Engineer: The binder covers a mostly helical patch, with adjoining loops, on a bacterial MarR family winged helix-turn-helix transcriptional regulator.

The target is MTHVLEAPADDSNEEGKEMLTVKKPVGIDQCNCFTLRKASRRITRFYDDHLQSAGLKITQFLTIAALNELGSTTINLLAERLDVERTAMGKMVGFLERDGVVTIKPSPVDARSRVVELTPQGQGLFDEALPLWLGAQRDFEQLNGAARVASLRHELAEIKVGEAGTATSDE

The starting 70-residue minibinder is PPVTEPEIQRKLREARSLLARLEREAGGPMNRRLGEVLRRMIDAAATEGTPEERRRALEEAIALMAFVLQ

Predicted structure:
Amino acid sequence: MTHVLEAPADDSNEEGKEMLTVKKPVGIDQCNCFTLRKASRRITRFYDDHLQSAGLKITQFLTIAALNELGSTTINLLAERLDVERTAMGKMVGFLERDGVVTIKPSPVDARSRVVELTPQGQGLFDEALPLWLGAQRDFEQLNGAARVASLRHELAEIKVGEAGTATSDE
Amino acid sequence: PPVTEPEIQRKLREARSLLARLEREAGGPMNRRLGEVLRRMIDAAATEGTPEERRRALEEAIALMAFVLQ
């Protein structure tokens, strides 16, 4: 079998519709999912390397940075901002509270709702890591061209995959 | 469906593999402390709790490590 699920060799058989034939190979470099996953892994390692001296992975830095951006916020809104599953975000936030990086307290408008915010220690960690992240931003843009990187960010933001279940995920 | 012991053992192996990777790749004091918390959580889930509690603890540890390590 030649990696094939599709029949190009039966071009003369359009009258009889798509006949089953041996398919030509599909190169994995044409897989949209593989291409994006490979790029994601490579840029993640690049940023992780820049953040190494602060002892943070890019995902941990982005969590802290989102809290700096949003201020006092809920776990649900934080997870939404970072496009992360609530369970993983909740566990990360719980660990950060245990480690003194954030506080979790009842919402002033609804005591059953909980809000998360950076502590002074968490702010200090953000301040330490921020110049490292800015270095990664600069170096990545120098390697790839700042205009090209901005265009890439725009194109990635425009990707459409369909909207799953917003009416069914009301918590 | 009910949680089975083979399922728990599979998740335990997965969690320990991820923890080893986290310890290799996520350096610094915060991540050393994270690794210690996760190790205690995973080790507890190996022997303590109902099958459902053990599965849930392992799933939560796996989700956290997967997020950190992407």

Analyst: That patch includes the target's Phe95 and Met92, bordered by charged Lys57, Lys91, Arg98 and Asp99. The binder meets it mainly with helices 2 and 3. All structures and outcomes here are computed predictions, with nothing measured in an assay.

Engineer: What do N31L and R33L do in the binder's helix 2?

Analyst: Predicted binding is much weaker. The binder's Asn31 hydrogen-bonds to the target's Gln60 and Gly55 backbone, while Arg33 forms a salt bridge with Asp99. Leucine side chains can do neither, and no reliable pose emerges.

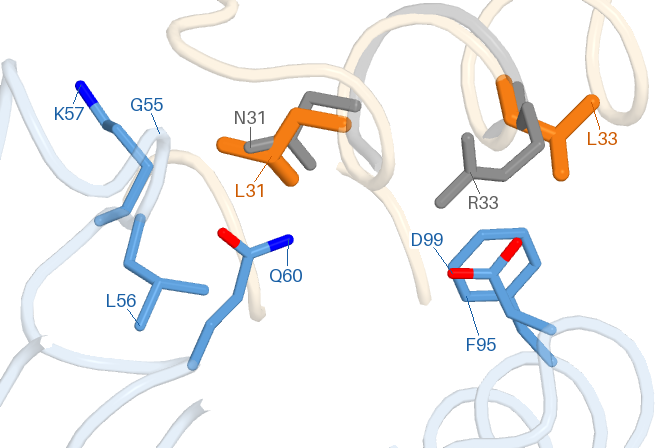
N31L and R33L near Gly55, Gln60 and Asp99, with old side chains gray, new ones orange and target residues blue. These views use one predicted model apiece and draw its polar contacts as dashes; the text follows the consensus of the predictions, so the two can differ.

Engineer: What about L34Q, V37A and V68F?

Analyst: The variant is far less likely to bind, by the model, and its placement is uncertain. The binder's Leu34 and Val37 rest on the target's Phe95, and Val68 on Lys57 and Gln60. Added polarity, lost bulk or crowding could each be responsible.

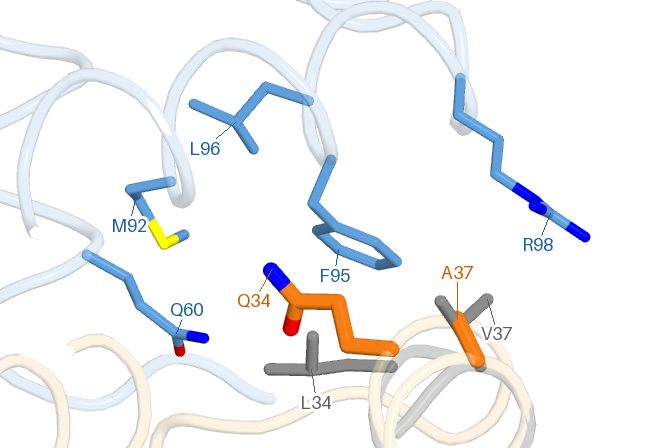
L34Q and V37A near the target's Phe95 and Arg98.

Engineer: And L64I with F67L, in helix 3?

Analyst: This is greatly inferior by the score, with no dependable pose. The binder's Leu64 and Phe67 both lie against the target's Met92. The replacements stay hydrophobic, so shape probably matters here.

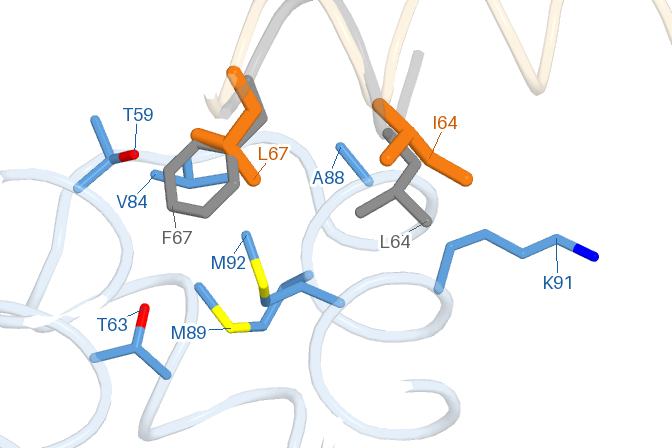
L64I and F67L around the target's Val84, Lys91 and Met92.

Engineer: How do L34M and E60Q fare?

Analyst: Predicted binding is about the same, so neither is kept. The binder's Met34 still covers the target's Phe95, and its Gln60 replaces a salt bridge to Lys91 with a hydrogen bond. That charge pair appears dispensable here.

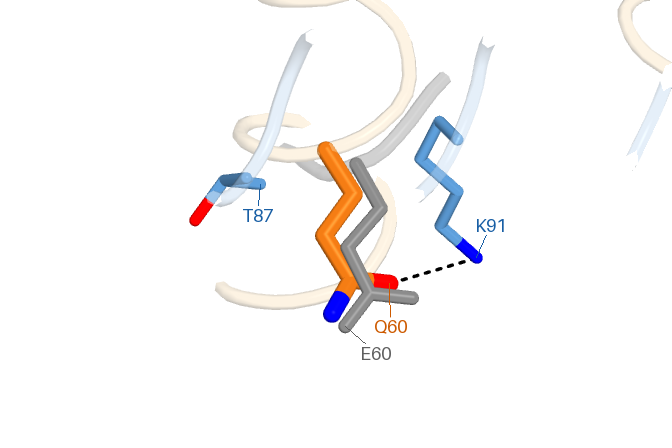
E60Q beside the target's Thr87 and Lys91.

Engineer: What about V68L alone?

Analyst: The modelled interface deteriorates sharply, leaving no trustworthy pose. The binder's Val68 sits against the target's Lys57 and Gln60, with its backbone hydrogen-bonded to Thr59. The longer leucine may not fit there.

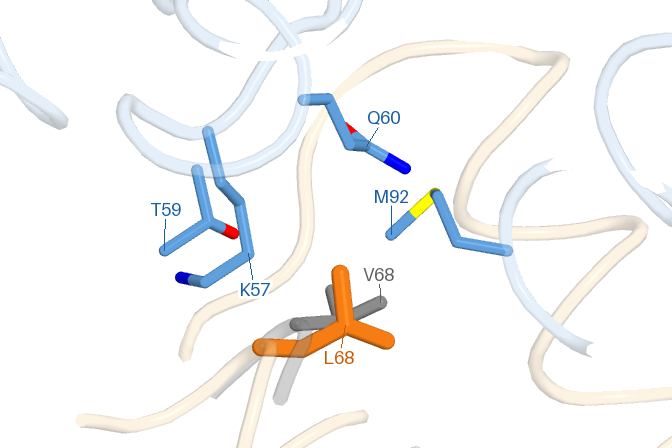
V68L near the target's Lys57, Thr59 and Gln60.

Engineer: Suppose we combine M30Q, L34Y and F67Y.

Analyst: That is expected to be a weaker binder. It also moves: the binder's Tyr34 meets the target's Leu130, and Tyr67 hydrogen-bonds to Gln137 and Glu141. Polar groups may suit the original hydrophobic contacts around Phe95 and Met92 poorly.

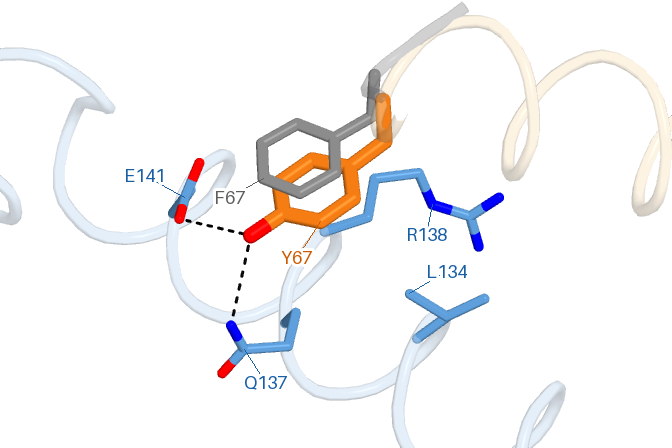
F67Y with the target's Leu134, Gln137, Arg138 and Glu141.

Engineer: What does V37D do?

Analyst: Predicted binding is much stronger, making this the current lead. The binder's Val37 touches the target's Phe95 and Arg98, whereas aspartate forms a salt bridge with Arg98. Complementing that positive charge probably explains the gain.

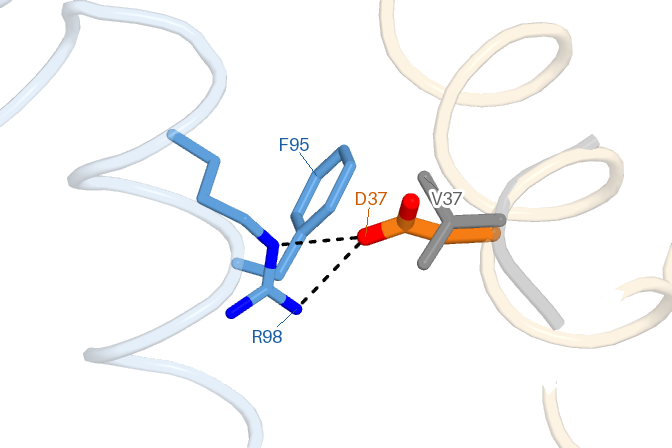
V37D beside the target's Phe95 and Arg98.

Engineer: On that lead, what about E25D, M30I and R33Y?

Analyst: The variant is far inferior by the score and has no credible pose. The changes shorten the acid paired with the target's Lys57, reshape the contact with Leu56 and Phe95, and remove the charge facing Asp99. Their effects cannot be separated.

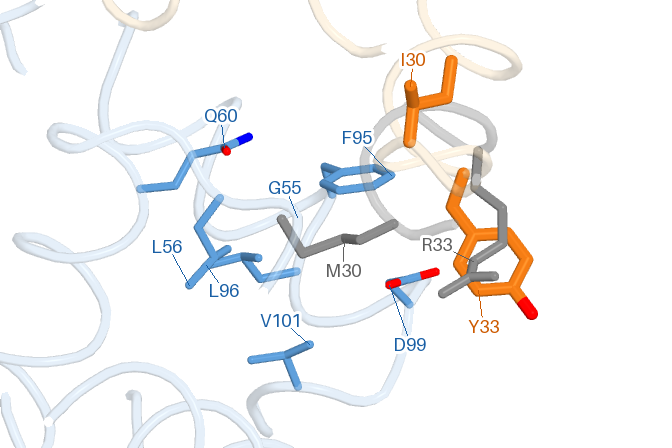
M30I and R33Y near the target's Leu56, Phe95 and Asp99.

Engineer: And M41L, A63E and L69F?

Analyst: The modelled interface deteriorates greatly. The binder's Ala63 nestles against the target's Ala88, while glutamate there touches Lys91 without a salt bridge. Positions 41 and 69 make little contact before or after. The binder's Ala26 also loses Lys57, and Arg33 loses Phe95, suggesting a disturbed fit.

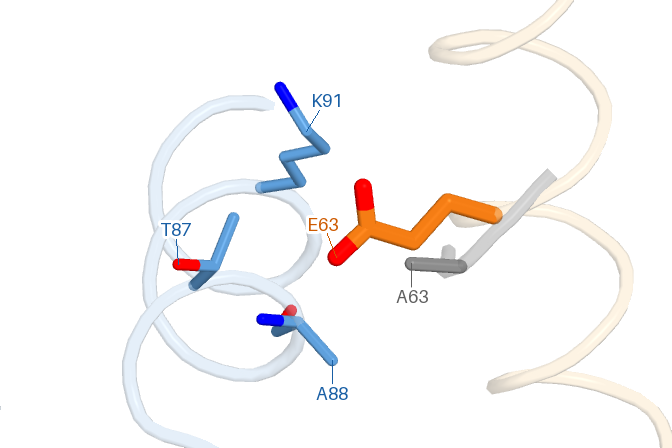
A63E near the target's Thr87, Ala88 and Lys91.

Engineer: What happens with L64F alone?

Analyst: Predicted binding is much weaker. Like leucine, the ring contacts the target's Lys91 and Met92, but the binder's Ala63 leaves Ala88 and Met30 leaves Leu56. With these neighbors, the extra bulk may shift the helices.

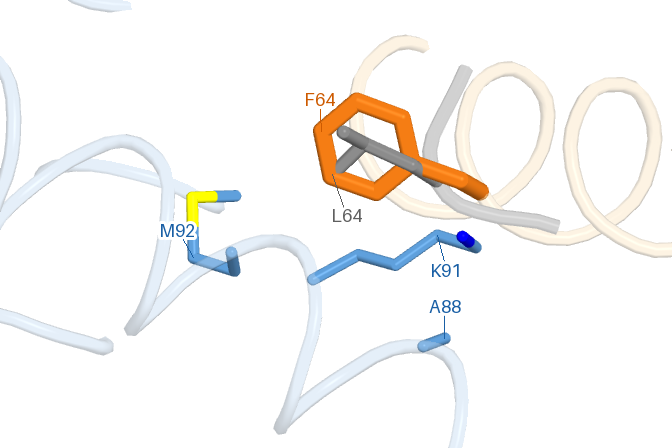
L64F beside the target's Ala88, Lys91 and Met92.

Engineer: And L34S?

Analyst: It is much less likely to bind, by the model. Serine still touches the target's Phe95 and adds a hydrogen bond to Arg98, but the binder's Met30 and Arg33 lose Phe95. That bond probably cannot repay the loss of leucine's hydrophobic bulk.

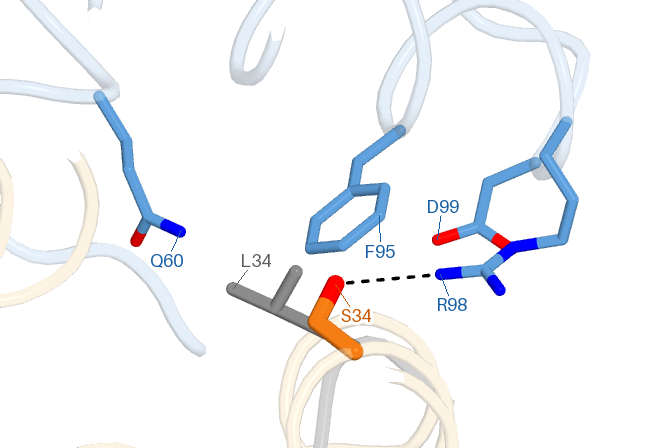
L34S near the target's Phe95 and Arg98.

Engineer: How about M30Q, D37H and L69Y?

Analyst: This is expected to be a far weaker binder, and its pose is unresolved. Histidine removes the acid paired with the target's Arg98, and glutamine brings polarity to Leu56 and Phe95. The binder's Leu69 only grazes Lys57, so the other changes are likelier causes.

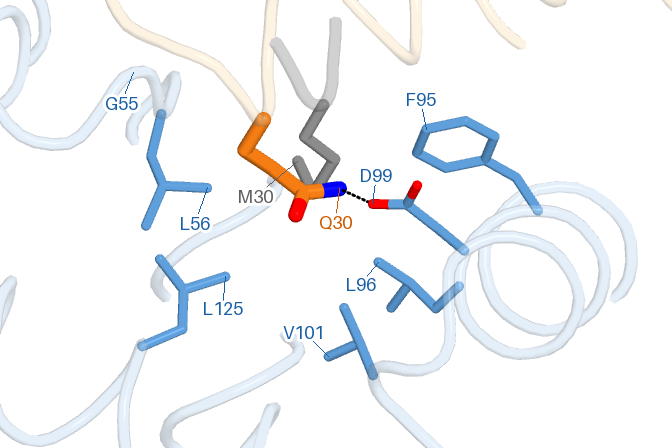
M30Q near the target's Leu56 and Phe95.

Engineer: What do E7A and G27P give?

Analyst: The modelled interface improves, and both enter the current lead. The binder's Gly27 hardly reaches the target's Gly55, whereas proline lies against Gln52, Gly55, Leu56 and Lys57 and may stiffen the binder's loop. Position 7 has no lasting contact either way, so proline is the plausible contributor, though it is not tested alone.

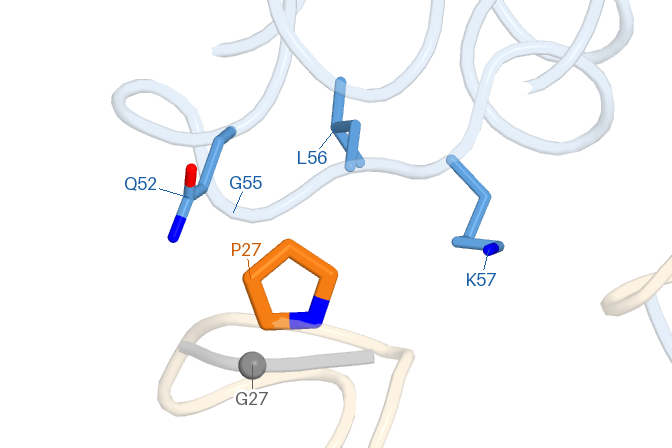
G27P beside the target's Gln52, Gly55, Leu56 and Lys57.

Engineer: How does L64F behave on this lead?

Analyst: It is far inferior by the score. The ring keeps leucine's contacts with the target's Lys91 and Met92, while the binder's Ala63 again loses Ala88 and Met30 loses Gln60. The new loop does not seem to help accommodate it.

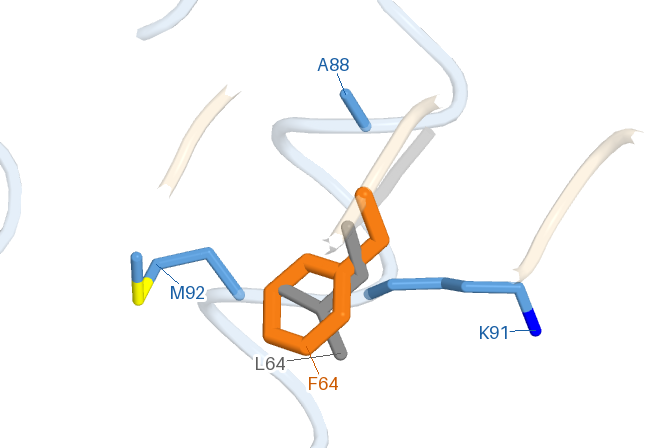
L64F with the target's Ala88, Lys91 and Met92.

Engineer: What about R33F with E60L?

Analyst: Predicted binding is far weaker, without a reliable pose. Hydrophobic side chains replace the partners of the target's Asp99 and Lys91. Glutamine is tolerated at binder position 60 earlier, which casts suspicion on losing Arg33, although leucine cannot hydrogen-bond as glutamine does.

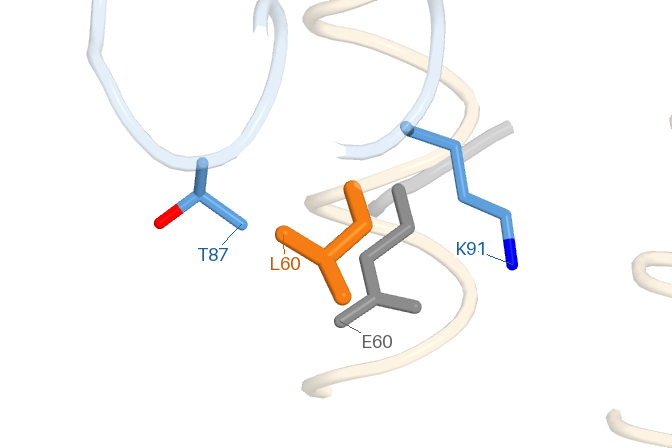
E60L beside the target's Thr87 and Lys91.

Engineer: And R33K with F67I?

Analyst: The variant is much less likely to bind, by the model. Lysine preserves the salt bridge to the target's Asp99. Isoleucine keeps Val84, Met92 and the backbone bond to Thr59, but loses phenylalanine's packing against Thr59 and Met89. The missing ring is the likelier cause.

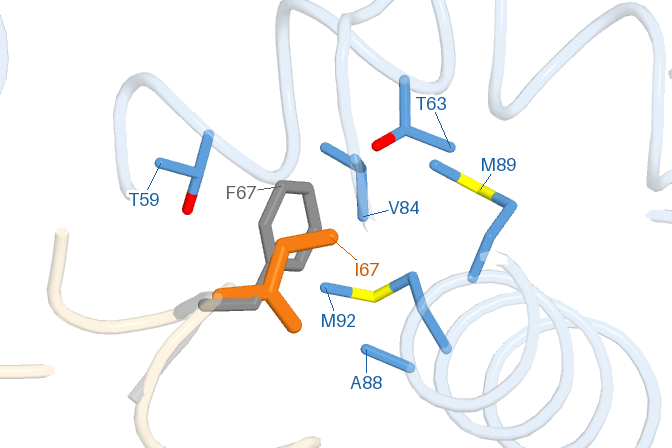
F67I among the target's Thr59, Val84, Met89 and Met92.

Engineer: What about L34I, M41E and L64F together?

Analyst: This is expected to be a stronger binder, and it becomes the current lead. The binder's Ile34 stays on the target's Phe95, which Phe64 now reaches alongside Lys91 and Met92. Glu41 forms salt bridges with Lys91 and Arg98, where methionine has no steady contact. Since L64F alone fares poorly, its companions probably accommodate or outweigh it, but their shares are unknown.

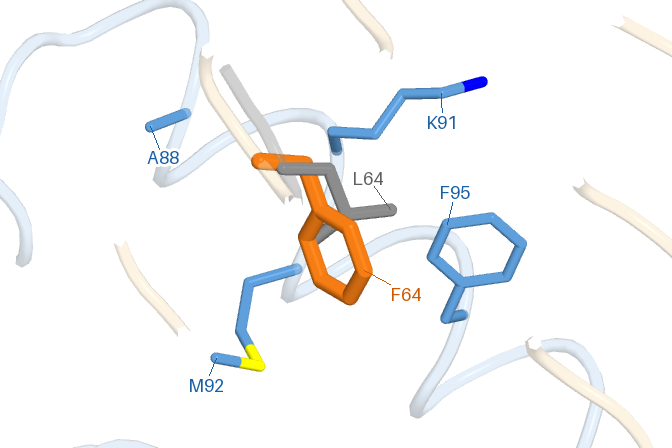
L64F against the target's Ala88, Lys91, Met92 and Phe95.

Engineer: Which design is best overall?

Analyst: That one, carrying E7A, G27P, L34I, V37D, M41E and F64 in place of Leu64. Its modelled interface is confident, and predicted binding is much stronger than at the start.

Its sequence is PPVTEPAIQRKLREARSLLARLEREAPGPMNRRIGEDLRREIDAAATEGTPEERRRALEEAIAFMAFVLQ

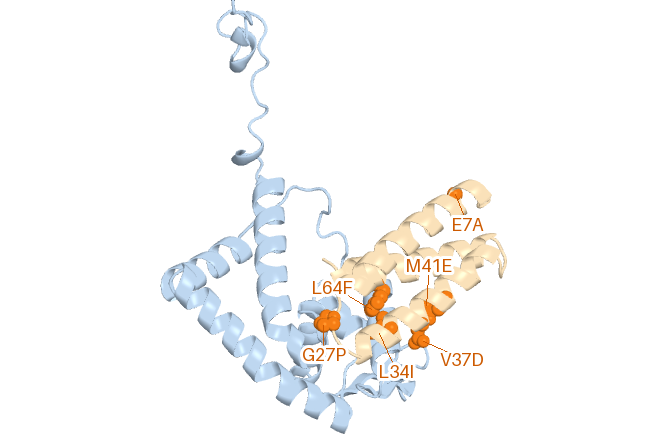
The final complex, with the target pale blue, the binder pale orange and changed side chains as orange spheres.

Engineer: So what does this target want from a binder?

Analyst: The predictions favor a hydrophobic center with matched charges around it. On the binder, that means a sizable nonpolar residue at 34 against the target's Phe95, Phe67 against Val84, Met89 and Met92, and compact Val68 beside Lys57. Aspartate at 37, facing Arg98, has the clearest support. Glu41 and Pro27 belong to favorable combinations, and Phe64 is favored only alongside Ile34 and Glu41.

On less direct evidence, they favor keeping the binder's Glu25 for Lys57, Asn31 for Gly55 and Gln60, and Arg33 for Asp99, along with Met30 and small Ala63. They argue against small polar residues at 34, extra bulk at 68, replacing the ring at 67, and trading the polar partners at the rim for hydrophobic ones.